# Substitutions in a nanobody against a DUF3253 protein

A site that mixes hydrophobic side chains with many acidic ones poses a chemical problem: a binder must cover the oily surface without stranding charges away from water. The target, a DUF3253 domain-containing protein from Chloroflexota, presents this mixture across its helices and the tail of the chain shown. All structures and binding effects here are computed, and none is measured.

Target sequence: MPKPRKIRISDEAVFETILQLCAASWPDETVRPEDIAMTLYEPEWQALTKRIRLAVKQLAEAGHVQILRKGKPVSPDDFKGVYRVQLSDSFWHDTSDELITPAE

Starting nanobody: EVKLVESGGGLVQPGGSLRLSCAASGFSINIYTVGWYRQTPGKQRDLVADISGGGNAKYGDSVKGRFTISRDNTKNTVYLQMNSLKPEDTAVYYCAARLGILFKNAKWGQGTQVTVSS

Computed backbone of the complex, before any changes:
């Protein structure tokens, strides 16, 4: 029998954790991917590094965060190595006038 | 458990005031746009007011100048101060928290009744 996988963290939890940590330090500090990983799953946080990198890339492509290397914004298409994450100024921008009404 | 609980509704005379509260538990509202919506029987829910995570407020045309939305992230709560109430403000008021870019559905409360009658 294959060994069961231990990690059951939803993509929504990853995105929300990134945004919540970035909001808590905004605007004065940036967030390390290690801090995000440890918040999500401290016992084996290193296993989340690739998932977090992908989520950060997706949020940056959507304009919600910026990716920083050596204190400078970099492209979400090319950010190998050490990086930090910060909310973009546009994240605090008002939402669309059209609101999502939940299905009843 | 994630939930929003509205309070502060009730019966009030025209010209009166009420203050609604929307308290969140199980999640932090700091990154969410939180809004108040109201519904009368047979009608769709209408935006009353919302307030972004950054504190930018938006109001429906019929309530501008009379209602004020505010947020207190330390109490995980959003408020709607309703002044100069009119009979047409009578409705069930719902609180909703949205993070529309990442989640397709808002988190909704159960609603609180506001009745304005002479």
């Amino acid at each position: 029998m294959p060994k069961p996988r231990k990690i059951r963290i939803s993509d929504e939890a990853v995105f929300e954790t990134i945004l919540q940590l970035c909001a808590a330090s905004w605007p004065d500090e940036t967030v390390r991917p290690e801090d995000i990983a440890m918040t999500l799953y401290e016992p084996e946080w290193q296993a989340l590094t690739k998932r977090i990198r992908l989520a950060v890339k997706q949020l940056a492509e959507a304009g919600h965060v910026q990716i920083l290397r050596k204190g400078k914004p970099v492209s979400p298409d090319d950010f190998k190595g050490v990086y930090r994450v910060q909310l973009s100024d546009s994240f605090w921008h008002d939402t669309s006038d059209e609101l999502i009404t939940p299905a009843e | 458990e994630v939930k929003l609980v509205e309070s502060g509704g009730g019966l009030v005379q025209p010209g009166g005031s009420l203050r609604l509260s929307c308290a969140a538990s199980g999640f932090s509202i700091n990154i969410y746009t939180v809004g108040w919506y109201r519904q009368t029987p047979g009608k769709q829910r209408d935006l009353v007011a919302d307030i972004s995570g950054g504190g930018n407020a938006k109001y429906g045309d019929s309530v501008k100048g009379r209602f004020t939305i505010s947020r207190d992230n330390t109490k995980n709560t959003v408020y709607l101060q309703m002044n100069s109430l009119k009979p047409e403000d009578t409705a069930v008021y719902y609180c909703a928290a949205r993070l529309g870019i990442l989640f397709k559905n808002a988190k909704w409360g159960q609603g609180t009744q506001v009745t304005v009658s002479s």

Numbering is sequential along each chain and follows no antibody scheme. Every substitution is made in the nanobody, on the best design so far, called the current lead.

1. Lysine 104 in CDR3, which has no steady target contact, changes to histidine. Predicted affinity shows no real departure from the current lead, so lysine stays. His104 forms a hydrogen bond through its backbone to target Glu12, which apparently adds little.

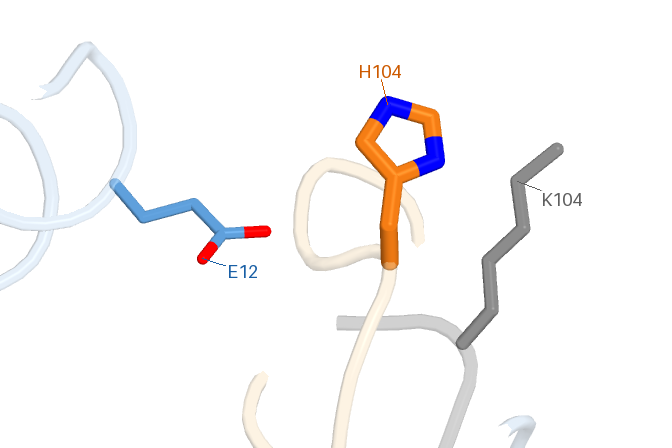
Lysine 104 to histidine beside target Glu12, with the old side chain gray, the new one orange and target residues blue. In every panel, a dashed line is a polar contact in that particular model; the discussion ignores those that don't recur across predictions.

2. Glycine 54 in CDR2, which grazes target Trp92, changes to phenylalanine. Set against the current lead, the variant is a weaker predicted binder and is dropped. It cannot be placed reliably on the target, perhaps because this turn has little room for a ring.

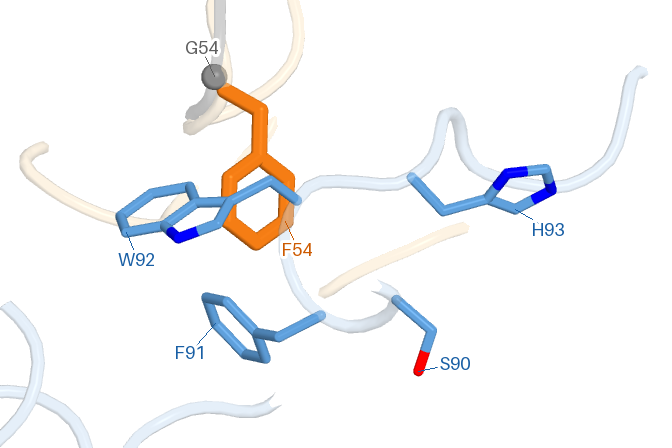
Glycine 54 to phenylalanine, overlaid on the earlier pose, with target Ser90, Phe91, Trp92 and His93.

3. Serine 28 in CDR1 changes to threonine, and glycine 53 in CDR2 to proline. The serine's backbone hydrogen-bonds to target Gln20, while the glycine brushes target Trp92. The variant outperforms the current lead in predicted binding, and both substitutions carry forward. Thr28 keeps the backbone bond, and Pro53 rests against target Phe91 and Trp92. Elsewhere, binder Leu99 meets target Glu16, and binder Lys107 gains a salt bridge to target Glu12. Proline's nonpolar ring plausibly suits the aromatic pair, though this trial cannot separate the substitutions.

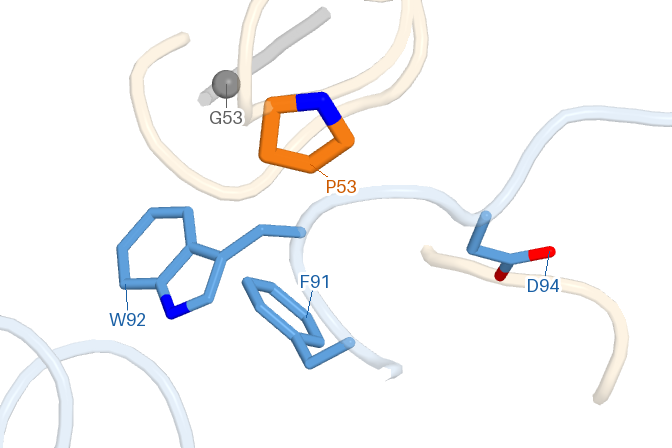
Glycine 53 to proline, with target Phe91, Trp92 and Asp94.

4. Glycine 54, now hydrogen-bonded backbone to backbone with target Trp92, changes to lysine. Predicted binding is worse, and glycine stays. Lys54 lies against target Trp92 and His93, but binder Ser52 loses its bond to the former's backbone and binder Asn56 its contact with the latter. The Lys107 salt bridge moves from target Glu12 to Glu16. Together with phenylalanine, this suggests that large side chains here disturb how CDR2 sits.

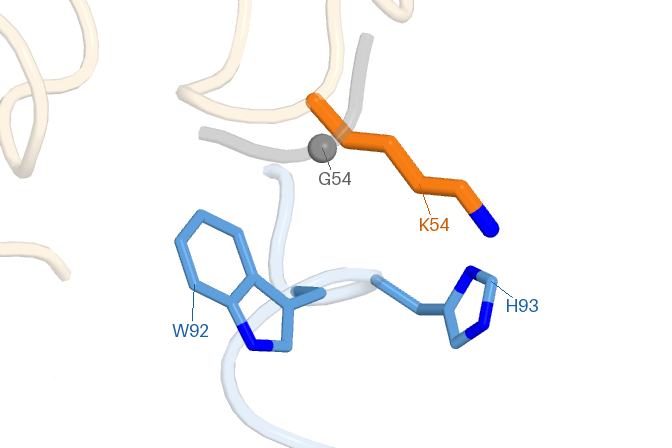
Glycine 54 to lysine, with target Trp92 and His93.

5. Arginine 98 in CDR3, which hydrogen-bonds to target Ser96 and leans on target Ile100, changes to leucine. This seems to hurt predicted binding severely and is not kept. No dependable pose emerges. Leucine offers hydrophobic surface, but it lacks the long reach and charged tip that probably suit the acidic tail.

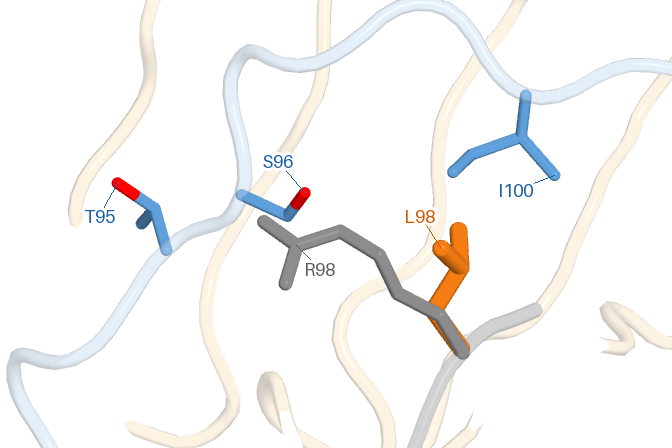
Arginine 98 to leucine, with target Thr95, Ser96 and Ile100.

6. Arginine 98, still contacting target Ser96 and Ile100, changes to proline. Modelled association is strongly disfavored relative to the current lead, which stands. The bound arrangement is uncertain. Proline removes the same charge and hydrogen-bond donors, and may also distort the base of CDR3.

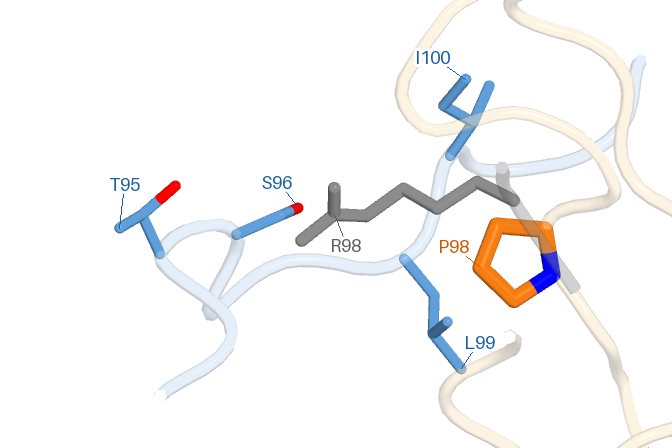
Arginine 98 to proline, with target Thr95, Ser96, Leu99 and Ile100.

7. The binder's leucine 99, in CDR3 against target Glu16 and Leu19, changes to arginine. Predicted affinity declines sharply from the current lead, so leucine stays. The variant has no reliable pose. Despite the nearby glutamate, this spot probably needs compact, nonpolar packing.

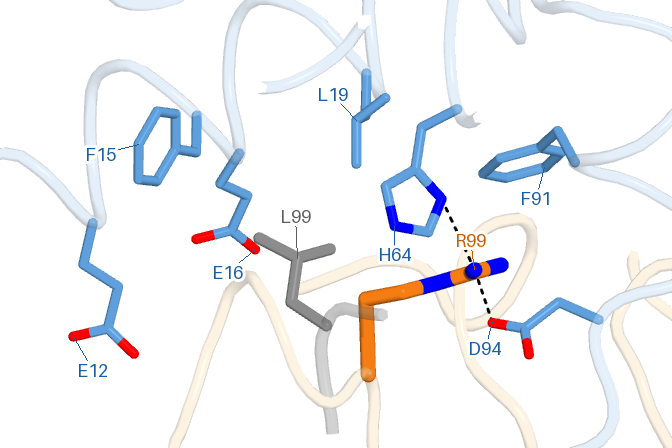
Leucine 99 to arginine, with target residues including Phe15, Glu16, Leu19 and Phe91.

8. Lysine 107 in CDR3, salt-bridged to target Glu12, changes to histidine. The variant is predicted to be roughly equivalent to the current lead and is not adopted. His107 hydrogen-bonds to the same glutamate, while binder Lys58 loses a salt bridge to target Asp97. A polar partner for Glu12 may suffice without a full charge.

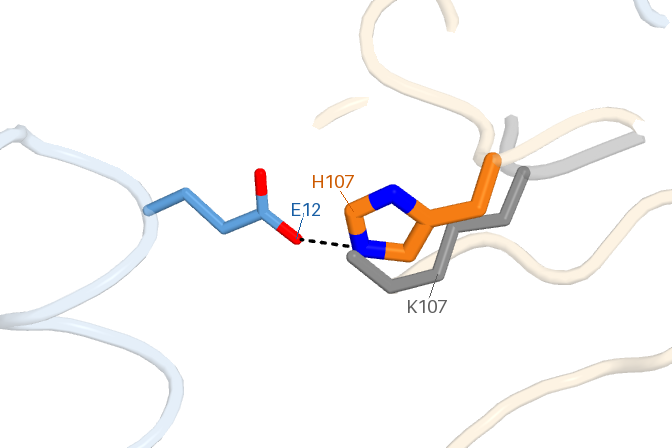
Lysine 107 to histidine, with target Glu12.

9. Leucine 102 and phenylalanine 103 in CDR3 both change to tyrosine. The leucine touches target Phe15, Ala62 and His64, and the phenylalanine also touches Phe15. Predicted binding parallels that of the current lead, which is retained. Tyr102 sits against target Glu12 and Phe15, Tyr103 meets target Ile100, and binder Asn56 leaves target His93. The new packing may simply offset what is lost.

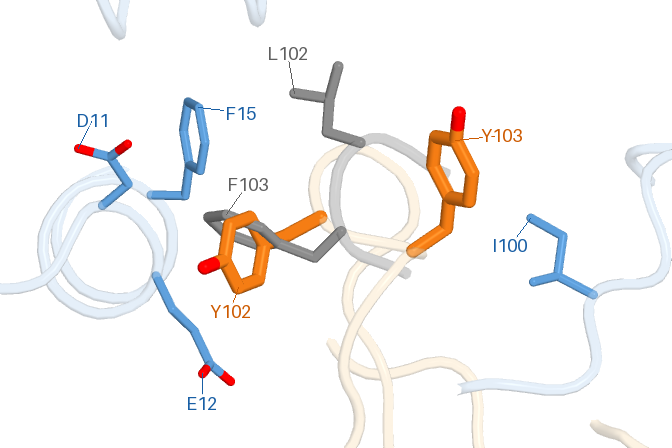
Leucine 102 and phenylalanine 103 to tyrosine, with the old binder overlaid on the new pose beside target Asp11, Glu12, Phe15 and Ile100.

10. Isoleucine 31 in CDR1 changes to phenylalanine, and arginine 98 to proline. The isoleucine nestles among target Glu16, Leu19, Gln20 and Phe91, while the arginine contacts target Ser96 and Ile100. Under this pair, predicted binding is far worse, and neither is kept. No trustworthy pose results. Since Pro98 alone causes a large decline, the phenylalanine's own effect is unknown.

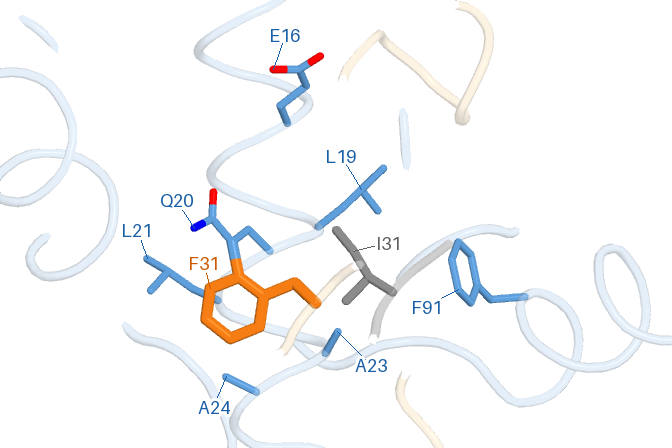
Isoleucine 31 to phenylalanine, with target residues including Glu16, Leu19, Gln20 and Phe91.

11. Arginine 98, the partner of target Ser96 and Ile100, changes to glutamate. The charge reversal seems to hurt predicted binding greatly, and arginine stays. The pose is unresolved, but repulsion from the acidic tail is plausible. Because leucine and proline also fare badly, losing arginine's interactions is the simpler common explanation.

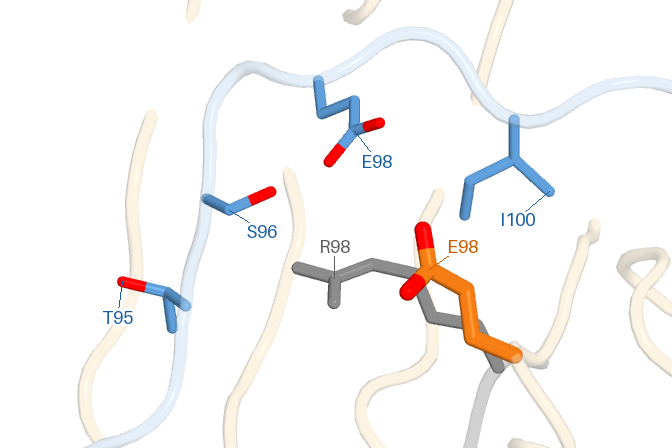
Arginine 98 to glutamate, overlaid on the earlier pose, with target Thr95, Ser96, Glu98 and Ile100.

12. Isoleucine 31, seated among target Glu16, Leu19, Gln20 and Phe91, changes to asparagine. Computed association is heavily disfavored relative to the current lead, so isoleucine remains. The variant finds no convincing placement. A small polar amide is probably poor cover for the target's leucine and phenylalanine.

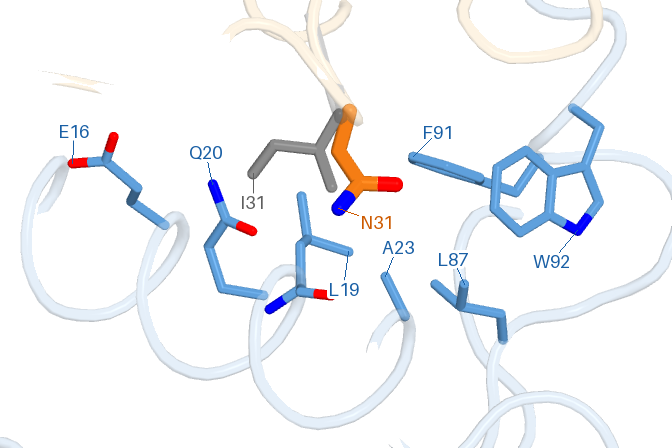
Isoleucine 31 to asparagine, overlaid on the earlier pose, with target residues including Glu16, Leu19, Gln20 and Phe91.

13. Lysine 104, now skimming target Glu98, Ile100 and Thr101, changes to aspartate. Predicted affinity improves, and this variant becomes the current lead. Asp104 makes no steady target contact, and binder Ser52 loses its bond to the backbone of target Trp92. These contacts do not explain the gain.

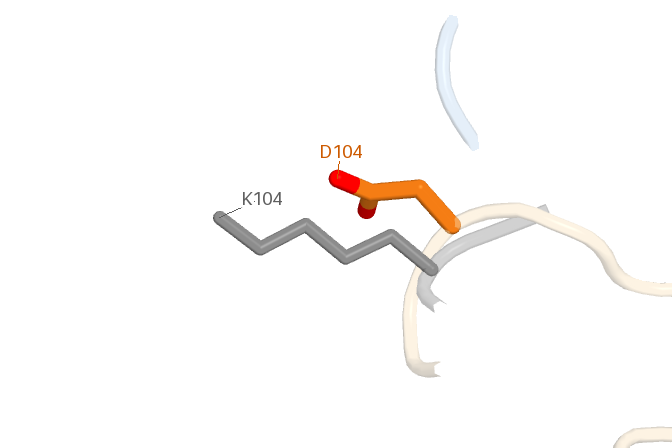
Lysine 104 to aspartate, with the old binder overlaid on the new pose and no target residue close enough to draw.

14. Threonine 28, only lightly touching target Gln20, returns to serine. Set against the current lead, this is a roughly equivalent predicted binder, so threonine stays. Ser28 bonds to Gln20 through its backbone, while binder Lys58 loses a bond to the backbone of target Asp97. The two residues appear interchangeable, which points to Pro53 as the likely source of the gain in trial 3.

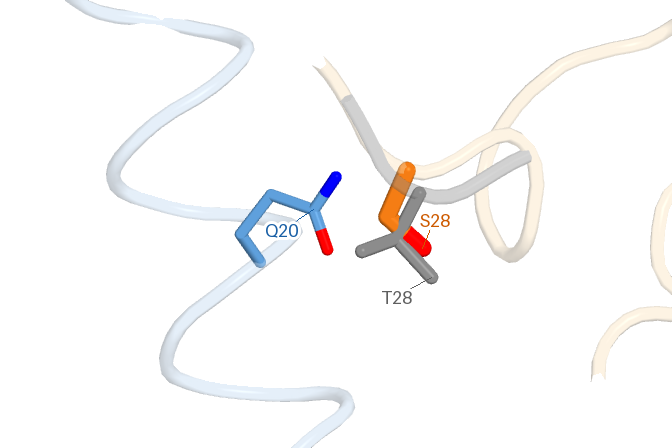
Threonine 28 to serine, with target Gln20.

15. Tyrosine 32 in CDR1 changes to asparagine, and leucine 102 to tyrosine. Tyr32 presses against target Glu16 and hydrogen-bonds to it, while Leu102 now touches target Glu12 and Phe15. Predicted binding falls far below that of the current lead, and the pair is dropped. No reliable pose is found. Tyr102 is tolerated alongside Tyr103 in trial 9, so suspicion falls on the shorter reach and missing ring of Asn32, although neither substitution is tested alone.

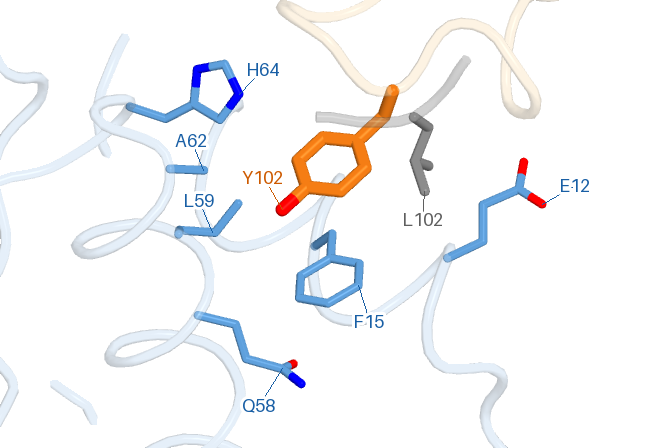
Leucine 102 to tyrosine, with target Glu12, Phe15, Gln58, Leu59, Ala62 and His64.

16. Glycine 100 in CDR3, in glancing contact with target His64, changes to aspartate. Predicted binding is better, and the substitution carries forward. Asp100 still only grazes His64. Elsewhere, binder Asp50 meets target Leu99, and binder Asn56 settles against target Asp94, bonding to its backbone in place of that of His93. Binder Tyr37 leaves target Pro102, and binder Lys58 loses a bond to the backbone of target Ser96. The benefit may be indirect, through a reseating of the tail.

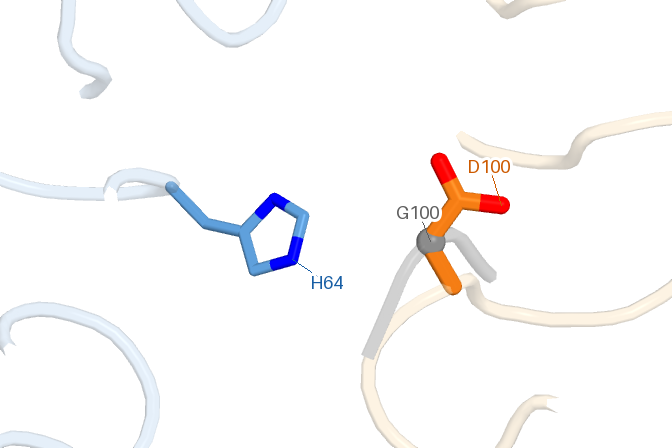
Glycine 100 to aspartate, with target His64.

17. Aspartate 50 in CDR2 changes to valine, and lysine 107 to histidine. The aspartate contacts target Leu99, and the lysine forms a salt bridge with target Glu12. Modelled association is strongly disfavored relative to the current lead, which stands. The pose shifts, leaving Val50 without steady contact and His107 hydrogen-bonded to target Glu16. Binder Trp108 gains contact with target Pro102, but binder Asn56 loses its bonds to the target backbone at Asp94 and Ser96, and binder Lys58 its salt bridge to Asp94. His107 alone is neutral in an earlier lead, so the valine or the combination is the likely cause.

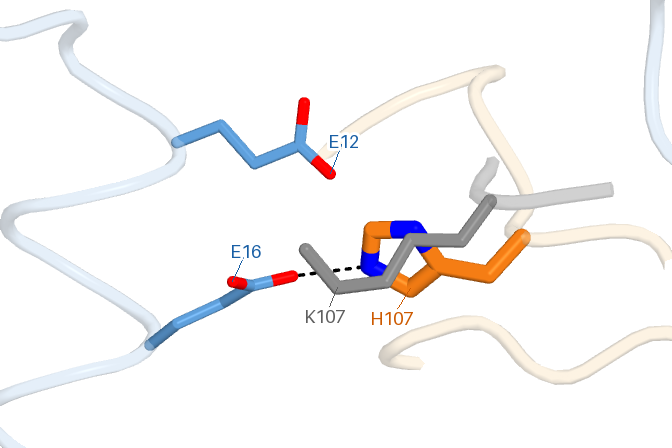
Lysine 107 to histidine, with target Glu12 and Glu16.

The best design overall comes from trial 16. It carries serine 28 to threonine, glycine 53 to proline, glycine 100 to aspartate and lysine 104 to aspartate. It is predicted to bind far better than the start, and its interface is modelled with confidence.

Final nanobody: EVKLVESGGGLVQPGGSLRLSCAASGFTINIYTVGWYRQTPGKQRDLVADISPGGNAKYGDSVKGRFTISRDNTKNTVYLQMNSLKPEDTAVYYCAARLDILFDNAKWGQGTQVTVSS

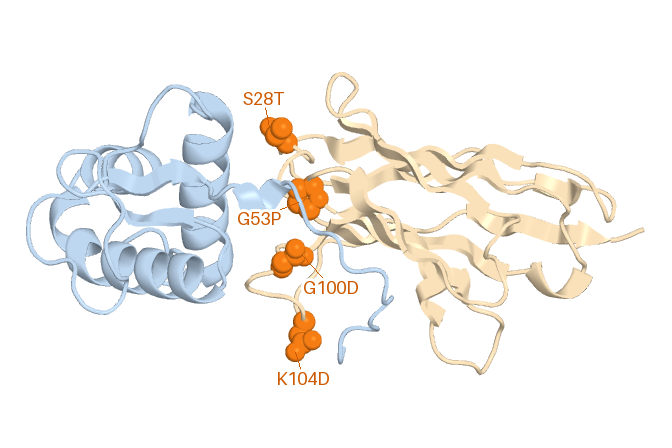
The whole final complex, with the target pale blue, the binder pale orange and side chains that differ from the start as orange spheres.

On the target's helices, the predictions favor nonpolar cover with polar partners for the glutamates. Binder Ile31 covers target Leu19 and Phe91, and binder Pro53 meets target Phe91 and Trp92. The binder's Leu99, Ile101 and Leu102 gather around target Phe15. Binder Tyr32 hydrogen-bonds to target Glu16, and binder Lys107 pairs with target Glu12, a role that histidine can also fill.

Along the tail, they favor positive charges and hydrogen-bond donors, most clearly binder Arg98. In the final complex, it forms a salt bridge with target Glu104, which binder Trp108 also engages. Binder Asn56 and Lys58 hold the stretch around target Asp94, while binder Phe103 lies along target Ile100 to Pro102. Aspartate is nevertheless favored at binder positions 100 and 104, the latter ending up bonded to the backbone of target Ala103, so the site's overall charge is a poor guide to any one position.

The predictions argue against replacing binder Arg98, adding bulk at Gly54, or putting a polar residue at Ile31 or a charge at the binder's Leu99. They also advise caution at binder Tyr32 and Asp50, though that evidence comes only from paired substitutions.